The target is an SH3b domain-containing protein from Acinetobacter.

Target sequence: MTKPLLLTAFCLFSSSLYASPNCDRLAKIADDNGAIYGTKYSYTVKGPQGYRSYFHTAPSEQCKIKNVFIIPKDSVIAYQEFKNENELWLYVMYIGKNGVDTEGWVKAKDFKVSGRISPD

Starting minibinder sequence: MISLQEYKKTPEGKRKYRQAALALFRAYLASKEPEGVPLREALRLIEDVYDNLKEVLKIVGDPVVRETFEGFARLRERYRAALAAQ

The predicted pose of the binder on its target:
């Protein structure tokens, strides 16, 4: 006879490497409920030299990915938005110069609209 | 046929939408290169968009997706002709 506690312990295992259980749950909530953007616009990081816009596994300050960020003039495409912690968050993709794609949640306030991707 | 919104909620739909969005963004970034990109690379990027949108349109009935696909189909023919003329 298996107890419900075994399922709870399994969830704790998944959070030890990259994100807490709260971040995984929030990420699912945001993915399921976030407003879909459509890939109409390019967004570019604003700010002075040295500014960093960090990726997050979910739209929360607690879910920041250590050392994964983009800098002013870097461009992304946004898929979704979600409001949390009195902030607007964007789910974005970034294509690095080495061809490595990075995606995750970023704060919308770090970005400005920089172009229109769809053909006119 | 289903809507783009319904498709995006499925695991396959999320993956296919992401692939198409990346292809579009790569083509967009190439279009912003100050000195342009080699003609063969431009064609490759255009064909990547064409192929991904074609796959989405097999399942999704969306006028914006269809219009975008038709635009890239015209670009593809133009670039193929330009490359053949070299």

Every structure and binding outcome here is predicted by computation, not measured.

## Round 1: Tyr28His

Does the binder's Tyr28His variant bind more tightly or more loosely than the starting design?

Result: Neither; it is predicted to bind about as well. Tyr28, on binder helix 2, rests against target Ser42, Arg116 and Ile117. Histidine keeps Ile117 and hydrogen-bonds to Ser42, which may offset losing Arg116. The starting design remains the running best.

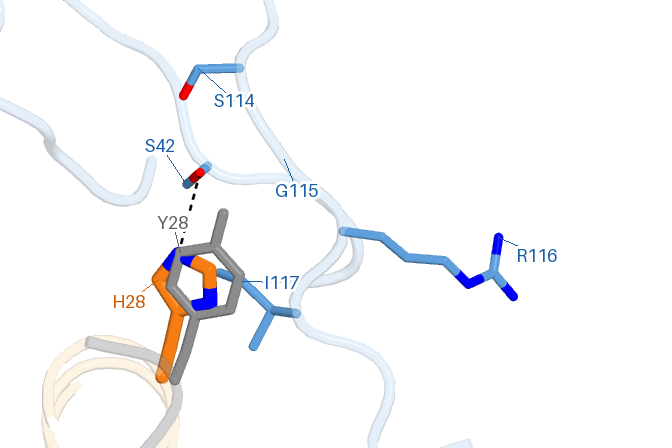
Tyr28His is shown near target Ser42, Arg116 and Ile117, with the old side chain gray, the new one orange and target residues blue. Only one of the repeated predictions is pictured each time, with dashes for its possible hydrogen bonds; only those that persist from model to model count as bonds in the text.

## Round 2: Arg18Trp + Phe25Leu

Does Arg18Trp + Phe25Leu reduce the binder's hold on the target?

Result: Yes, the predicted hold is reduced. Binder Arg18 touches target Met93 and forms a salt bridge with Glu103, while Phe25 lies against target Ser75, Val76, Ile77 and Ile95. The variant cannot be placed reliably; the lost charge, the lost ring or both could be responsible.

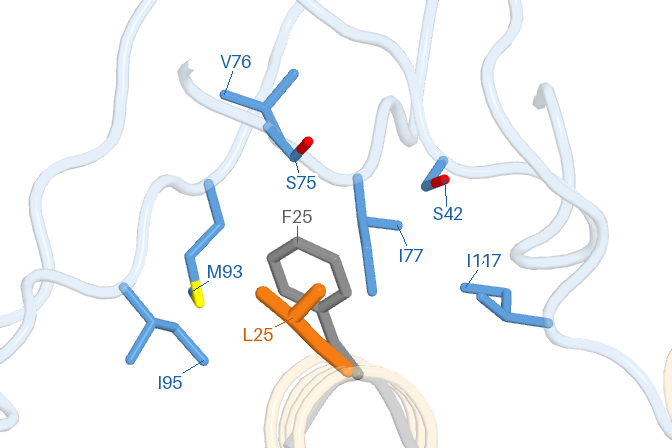
Phe25Leu is shown with target Ser75, Val76, Ile77 and Ile95.

## Round 3: Gln5Glu + Phe25Leu

Is Gln5Glu + Phe25Leu worse at binding than the running best?

Result: Yes, it is modelled as worse, with no dependable bound structure. Gln5, on binder helix 1, touches target Ile36, so glutamate would put a charge beside a hydrophobic group. Suspicion falls on the recurring Phe25Leu, but neither round isolates it.

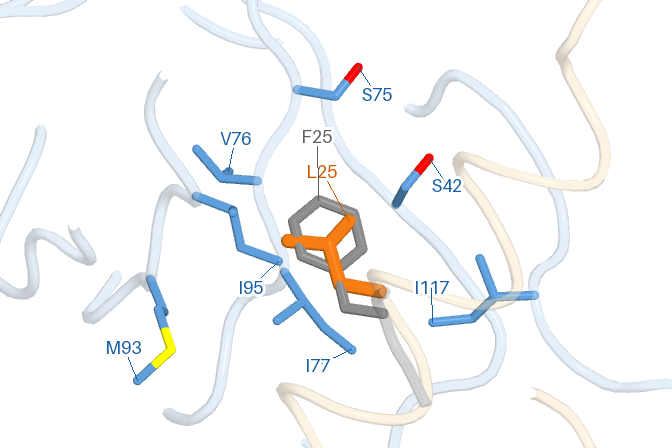
Phe25Leu appears among target Ser75, Val76, Ile77, Met93 and Ile95.

## Round 4: Tyr28Trp

Does Tyr28Trp tighten or loosen binding?

Result: It loosens predicted binding. Tryptophan's double ring may be too bulky for the spot tyrosine occupies beside target Ser42, Arg116 and Ile117, although the modelled complex is too uncertain to show a clash.

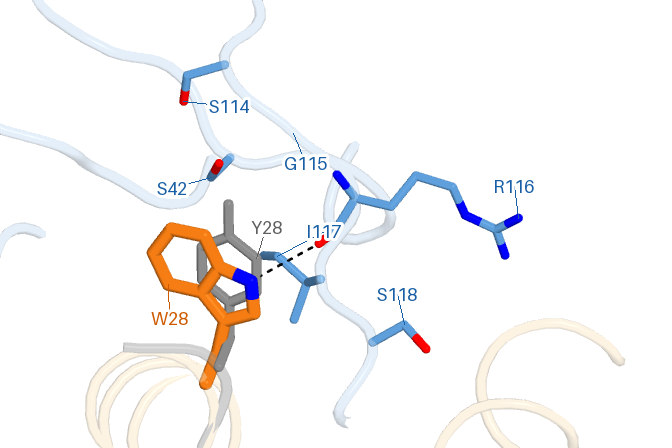
Tyr28Trp is shown beside target Ser42, Arg116 and Ile117.

## Round 5: Phe25Gln

Does Phe25Gln weaken the binder's grip?

Result: Yes, the computed grip is weaker. No clear binding arrangement emerges, but a polar amide is probably a poor substitute for a broad ring against target Val76, Ile77 and Ile95.

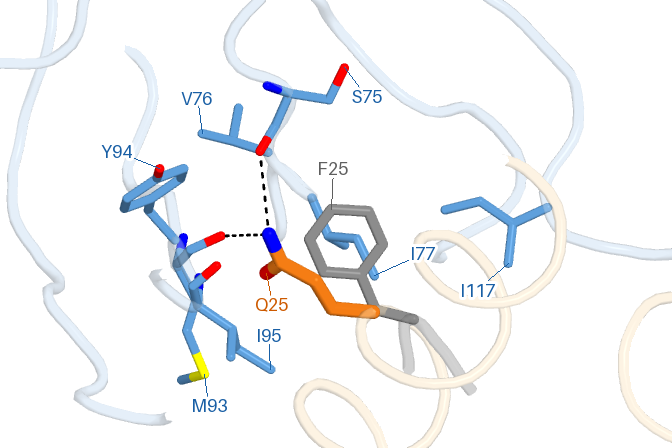
Phe25Gln is drawn with target Ser75, Val76, Ile77 and Ile95.

## Round 6: Arg18His + Leu24Phe

Is Arg18His + Leu24Phe a poorer binder than the running best?

Result: Yes, it is predicted to be poorer. Histidine, short and mostly neutral, is unlikely to preserve the salt bridge to target Glu103, and phenylalanine adds bulk where Leu24 meets target Ile117. The new contacts are uncertain, and the two effects cannot be separated.

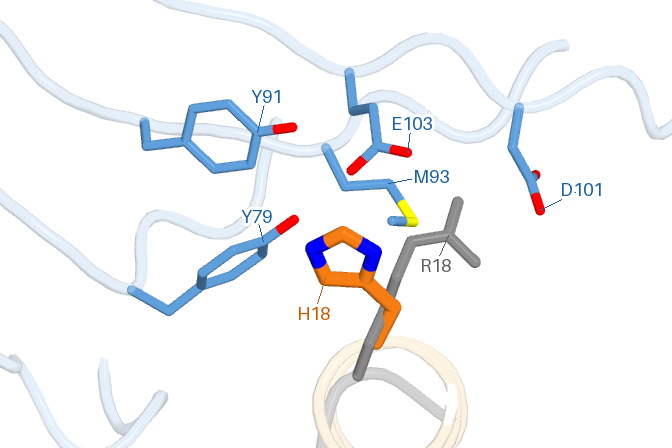
Arg18His is shown near target Tyr79, Met93 and Glu103.

## Round 7: Tyr17Glu + Leu22Pro

Does Tyr17Glu + Leu22Pro bind more tightly or more loosely than the running best?

Result: More loosely, according to the prediction, which yields no trustworthy placement. Binder Tyr17 lies against target Thr39 and Tyr79, and Leu22 against target Met93 and Ile95. Glutamate removes an aromatic surface and proline tends to break helices, so either could do harm.

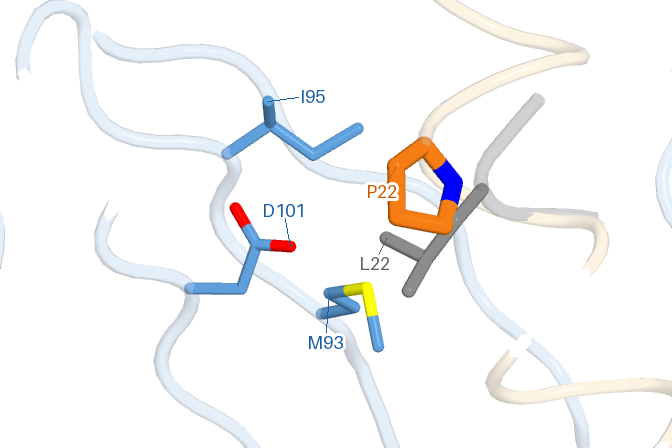
Leu22Pro appears with target Met93, Ile95 and Asp101.

## Round 8: Lys8Val + Arg18Lys

Does Lys8Val + Arg18Lys reduce the hold on the target?

Result: No, the predicted hold becomes far firmer, and both mutations enter the running best. Binder Val8 touches target Ile36 as lysine did, plausibly making a better hydrophobic match. Binder Lys18 keeps the salt bridge to target Glu103, while its packing shifts from Met93 and Glu103 to Tyr79. Neither mutation can take the credit alone.

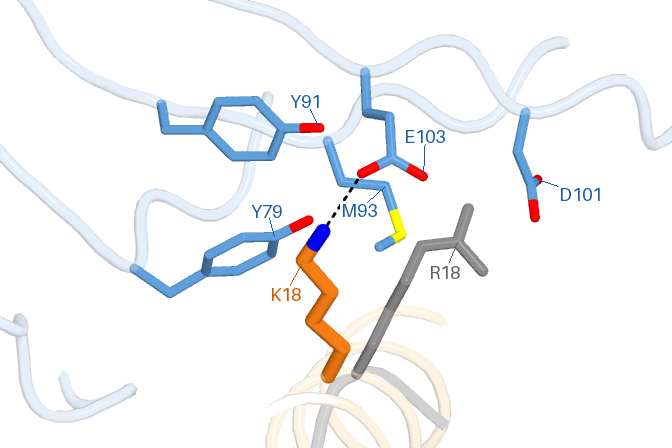
Arg18Lys is shown with target Tyr79, Met93 and Glu103.

## Round 9: Val64Glu

Is Val64Glu worse at binding than the new running best?

Result: Yes, it is computed to be far worse. Val64, on binder helix 4, leans on target Lys40. Glutamate might seem a natural partner for lysine, yet the variant has no reliable bound structure, and the contacts do not explain the loss.

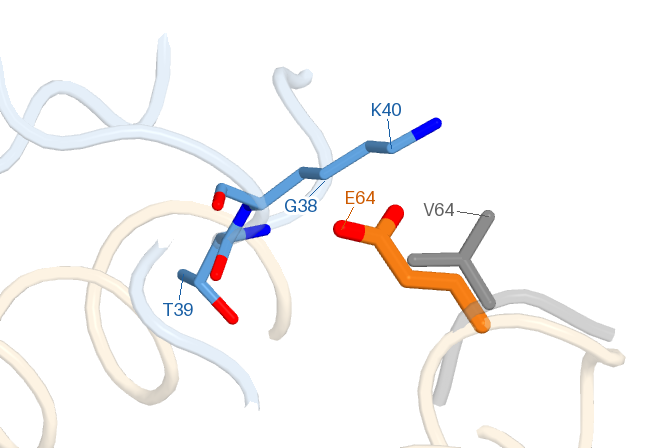
Val64Glu is laid onto the earlier design's pose, near target Gly38, Thr39 and Lys40.

## Round 10: Tyr17Arg

Does Tyr17Arg make binding tighter or looser?

Result: Much looser, in the prediction. In the running best, Tyr17 touches target Ile36, Thr39 and Tyr79 and hydrogen-bonds to the backbone of Tyr37. Arginine's position is unresolved, but a flexible, charged chain probably cannot reproduce that combination of ring and hydroxyl.

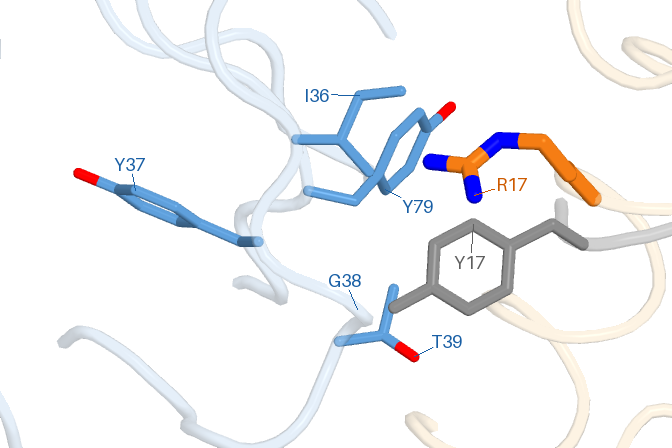
Tyr17Arg is drawn beside target Ile36, Tyr37, Thr39 and Tyr79.

## Round 11: Val64Gln

Does Val64Gln weaken the binder's hold?

Result: No, the modelled hold is about the same, and the running best keeps valine. Glutamine leaves target Lys40 without finding a steady partner, and binder Thr68 loses its packing against target Ser118. These contacts seem dispensable, suggesting that the trouble with the similarly sized glutamate is its charge.

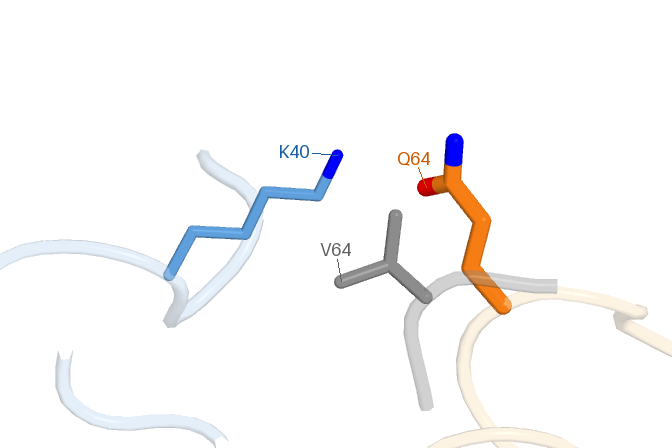
Val64Gln is shown with target Lys40.

## Round 12: Leu24Arg

Does Leu24Arg bind worse than the running best?

Result: Yes, it is expected to bind worse. Leucine nestles against target Thr39 and Ile117, whereas arginine hydrogen-bonds to Thr39 and the backbone of Gly38. Binder Tyr28 also gains a hydrogen bond to target Ser42. The added polar contacts apparently fail to repay the lost hydrophobic packing.

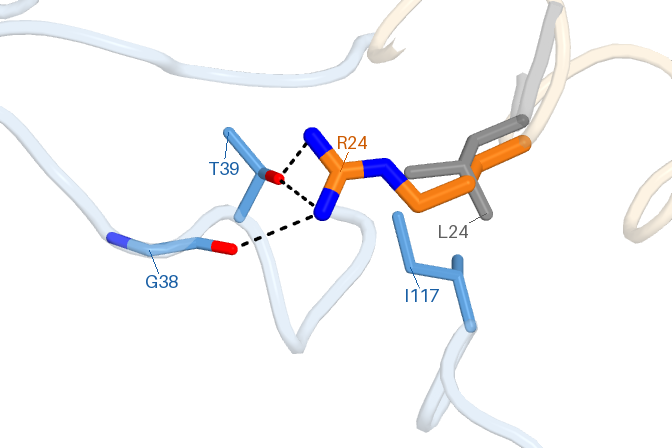
Leu24Arg appears near target Gly38, Thr39 and Ile117.

## Round 13: Tyr17Ala + Lys18Asn

Does Tyr17Ala + Lys18Asn tighten or loosen binding?

Result: It greatly loosens predicted binding, leaving no credible complex. Alanine lacks the ring that meets target Ile36, Thr39 and Tyr79, and neutral asparagine cannot form a salt bridge with target Glu103. Either loss may contribute.

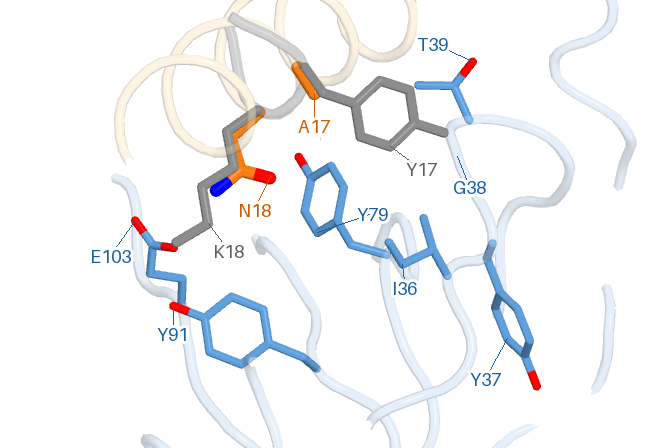
Tyr17Ala + Lys18Asn is shown with target Ile36, Tyr37, Thr39, Tyr79 and Glu103.

## Round 14: Phe25Ile

Does Phe25Ile reduce the grip on the target?

Result: Yes, the computed grip falls sharply. Isoleucine keeps target Ile77 and Ile95 but misses Ser75 and Val76. Binder Leu29 also loses target Ile95, though Tyr28 gains a hydrogen bond to target Ser42. Being hydrophobic seems insufficient here without the reach of phenylalanine's flat ring.

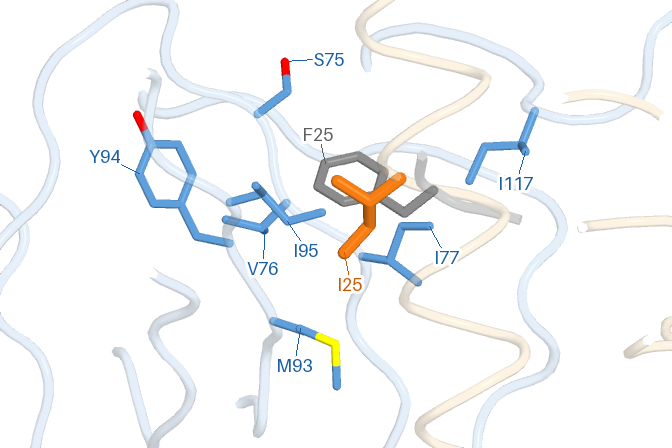
Phe25Ile is drawn among target Ser75, Val76, Ile77 and Ile95.

## Round 15: Phe25Ile + Leu75Gly

Is Phe25Ile + Leu75Gly worse at binding than the running best?

Result: Yes, it is predicted to be worse. Binder Ile25 reaches target Val76, Ile77 and Ile95 but not Ser75. Binder Gly75 only grazes target Pro119, which leucine rested against, and binder Ile46 picks up that contact. Elsewhere in the binder, Tyr28 gains hydrogen bonds while Tyr17, Leu29 and Thr68 lose some packing. These mixed changes do not clearly explain why the drop is milder than with Phe25Ile alone.

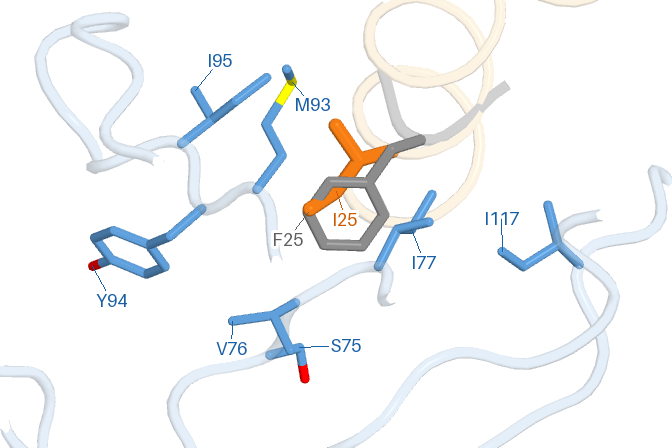
Phe25Ile is shown near target Ser75, Val76, Ile77 and Ile95.

## Round 16: Lys14Asn + Tyr17Gln

Does Lys14Asn + Tyr17Gln bind more tightly or more loosely than the running best?

Result: Far more loosely, as modelled, with no settled placement. Asparagine removes the charge behind Lys14's salt bridge to target Asp31, and glutamine removes the ring lying against target Ile36, Thr39 and Tyr79. This fits the other replacements of binder Tyr17, though the blame may be shared.

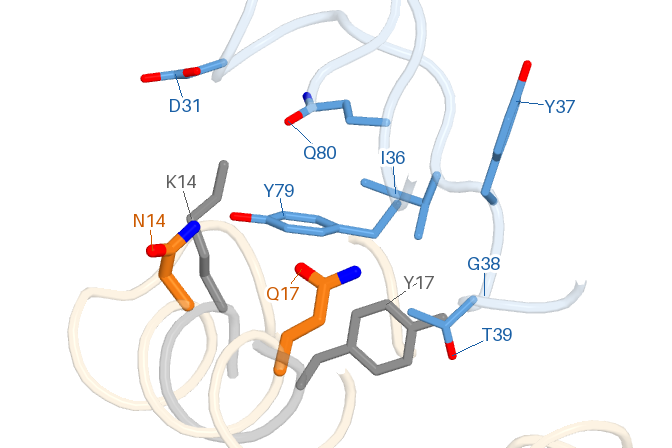
Lys14Asn + Tyr17Gln appears with target Asp31, Ile36, Tyr37 and Tyr79.

## Round 17: Lys14His + Ala21Arg

Does Lys14His + Ala21Arg reduce the binder's hold?

Result: Yes, the predicted hold is greatly reduced. Histidine probably gives up the salt bridge to target Asp31. Binder Ala21 only brushes target Thr39, Ile77 and Tyr79, and arginine may force a long, charged chain into that largely hydrophobic space. The bound structure is uncertain, and neither mutation is isolated.

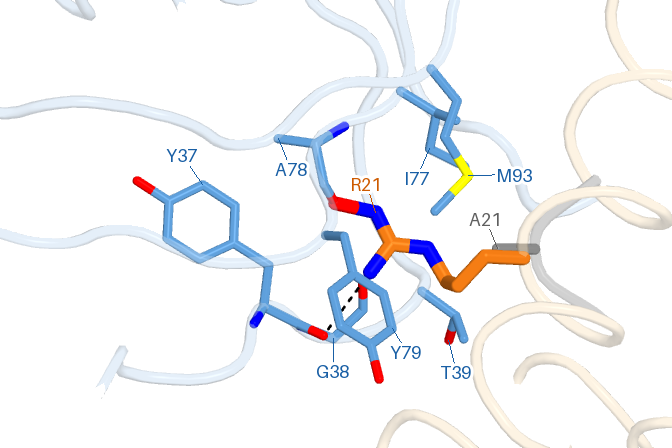
Ala21Arg is shown beside target Thr39, Ile77, Tyr79 and Met93.

## Round 18: Ala21Leu

Is Ala21Leu worse at binding than the running best?

Result: No, it is predicted to be far better and becomes the running best. Where alanine hardly reaches the target, leucine settles against Ile77, Tyr79 and Met93, probably filling a hydrophobic gap. Binder Tyr28 gains a hydrogen bond to target Ser42. Target Thr39 loses its contact with binder Tyr17 but gains packing and a hydrogen bond from binder Thr68.

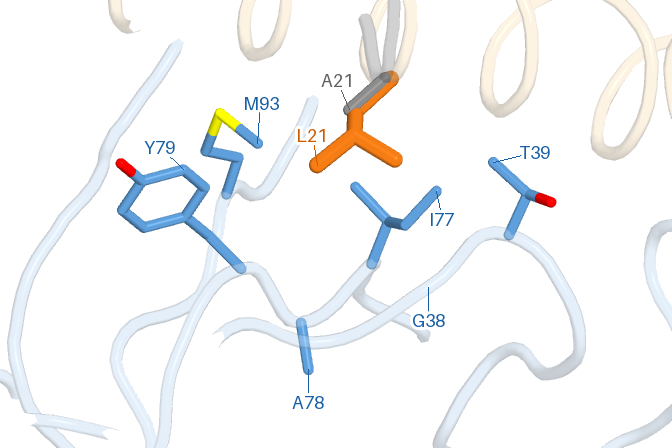
Ala21Leu is shown beside target Thr39, Ile77, Tyr79 and Met93.

## What the target wants

The best design overall carries Lys8Val + Arg18Lys + Ala21Leu and is predicted to bind far better than the start, with a confidently modelled interface.

Final sequence: MISLQEYVKTPEGKRKYKQALLALFRAYLASKEPEGVPLREALRLIEDVYDNLKEVLKIVGDPVVRETFEGFARLRERYRAALAAQ

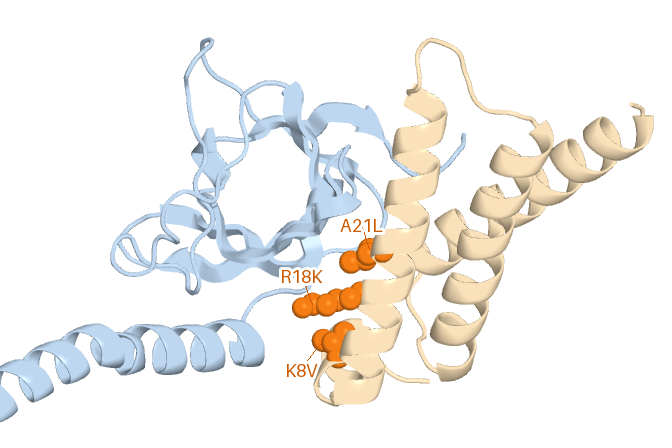
The whole final complex shows the target in pale blue, the binder in pale orange and the side chains that differ from the start as orange spheres.

The predictions favor a binder whose helix 2 lays well-fitted hydrophobic side chains across the target's strands, especially Ile77, Tyr79, Met93 and Ile95. The clearest preferences are leucine at binder position 21, phenylalanine at 25 and tyrosine at 17, which also hydrogen-bonds to the target's backbone. Binder Leu22, Leu24 and Leu29 extend this surface, and position 28 accepts tyrosine or histidine.

Around that core, the favored design pairs binder Lys14 and Lys18 with target Asp31 and Glu103, and sets binder Val8 against target Ile36 and Tyr79. The predicted benefit of Val8 and Lys18 is known only as a pair. On helix 4, Glu67 forms a salt bridge with target Arg116, Thr68 hydrogen-bonds to target Thr39 and Ser118, and Phe72 and Leu75 cover target Pro119.

The predictions argue against removing the rings at binder positions 17 and 25, and against tryptophan at 28, arginine at 24 or glutamate at 64. Proline at 22, arginine at 21 and loss of the positive charges at 14 or 18 also look unfavorable, though each appears only alongside another mutation. Overall, they favor snug hydrophobic packing over hydrogen bonds gained at its expense.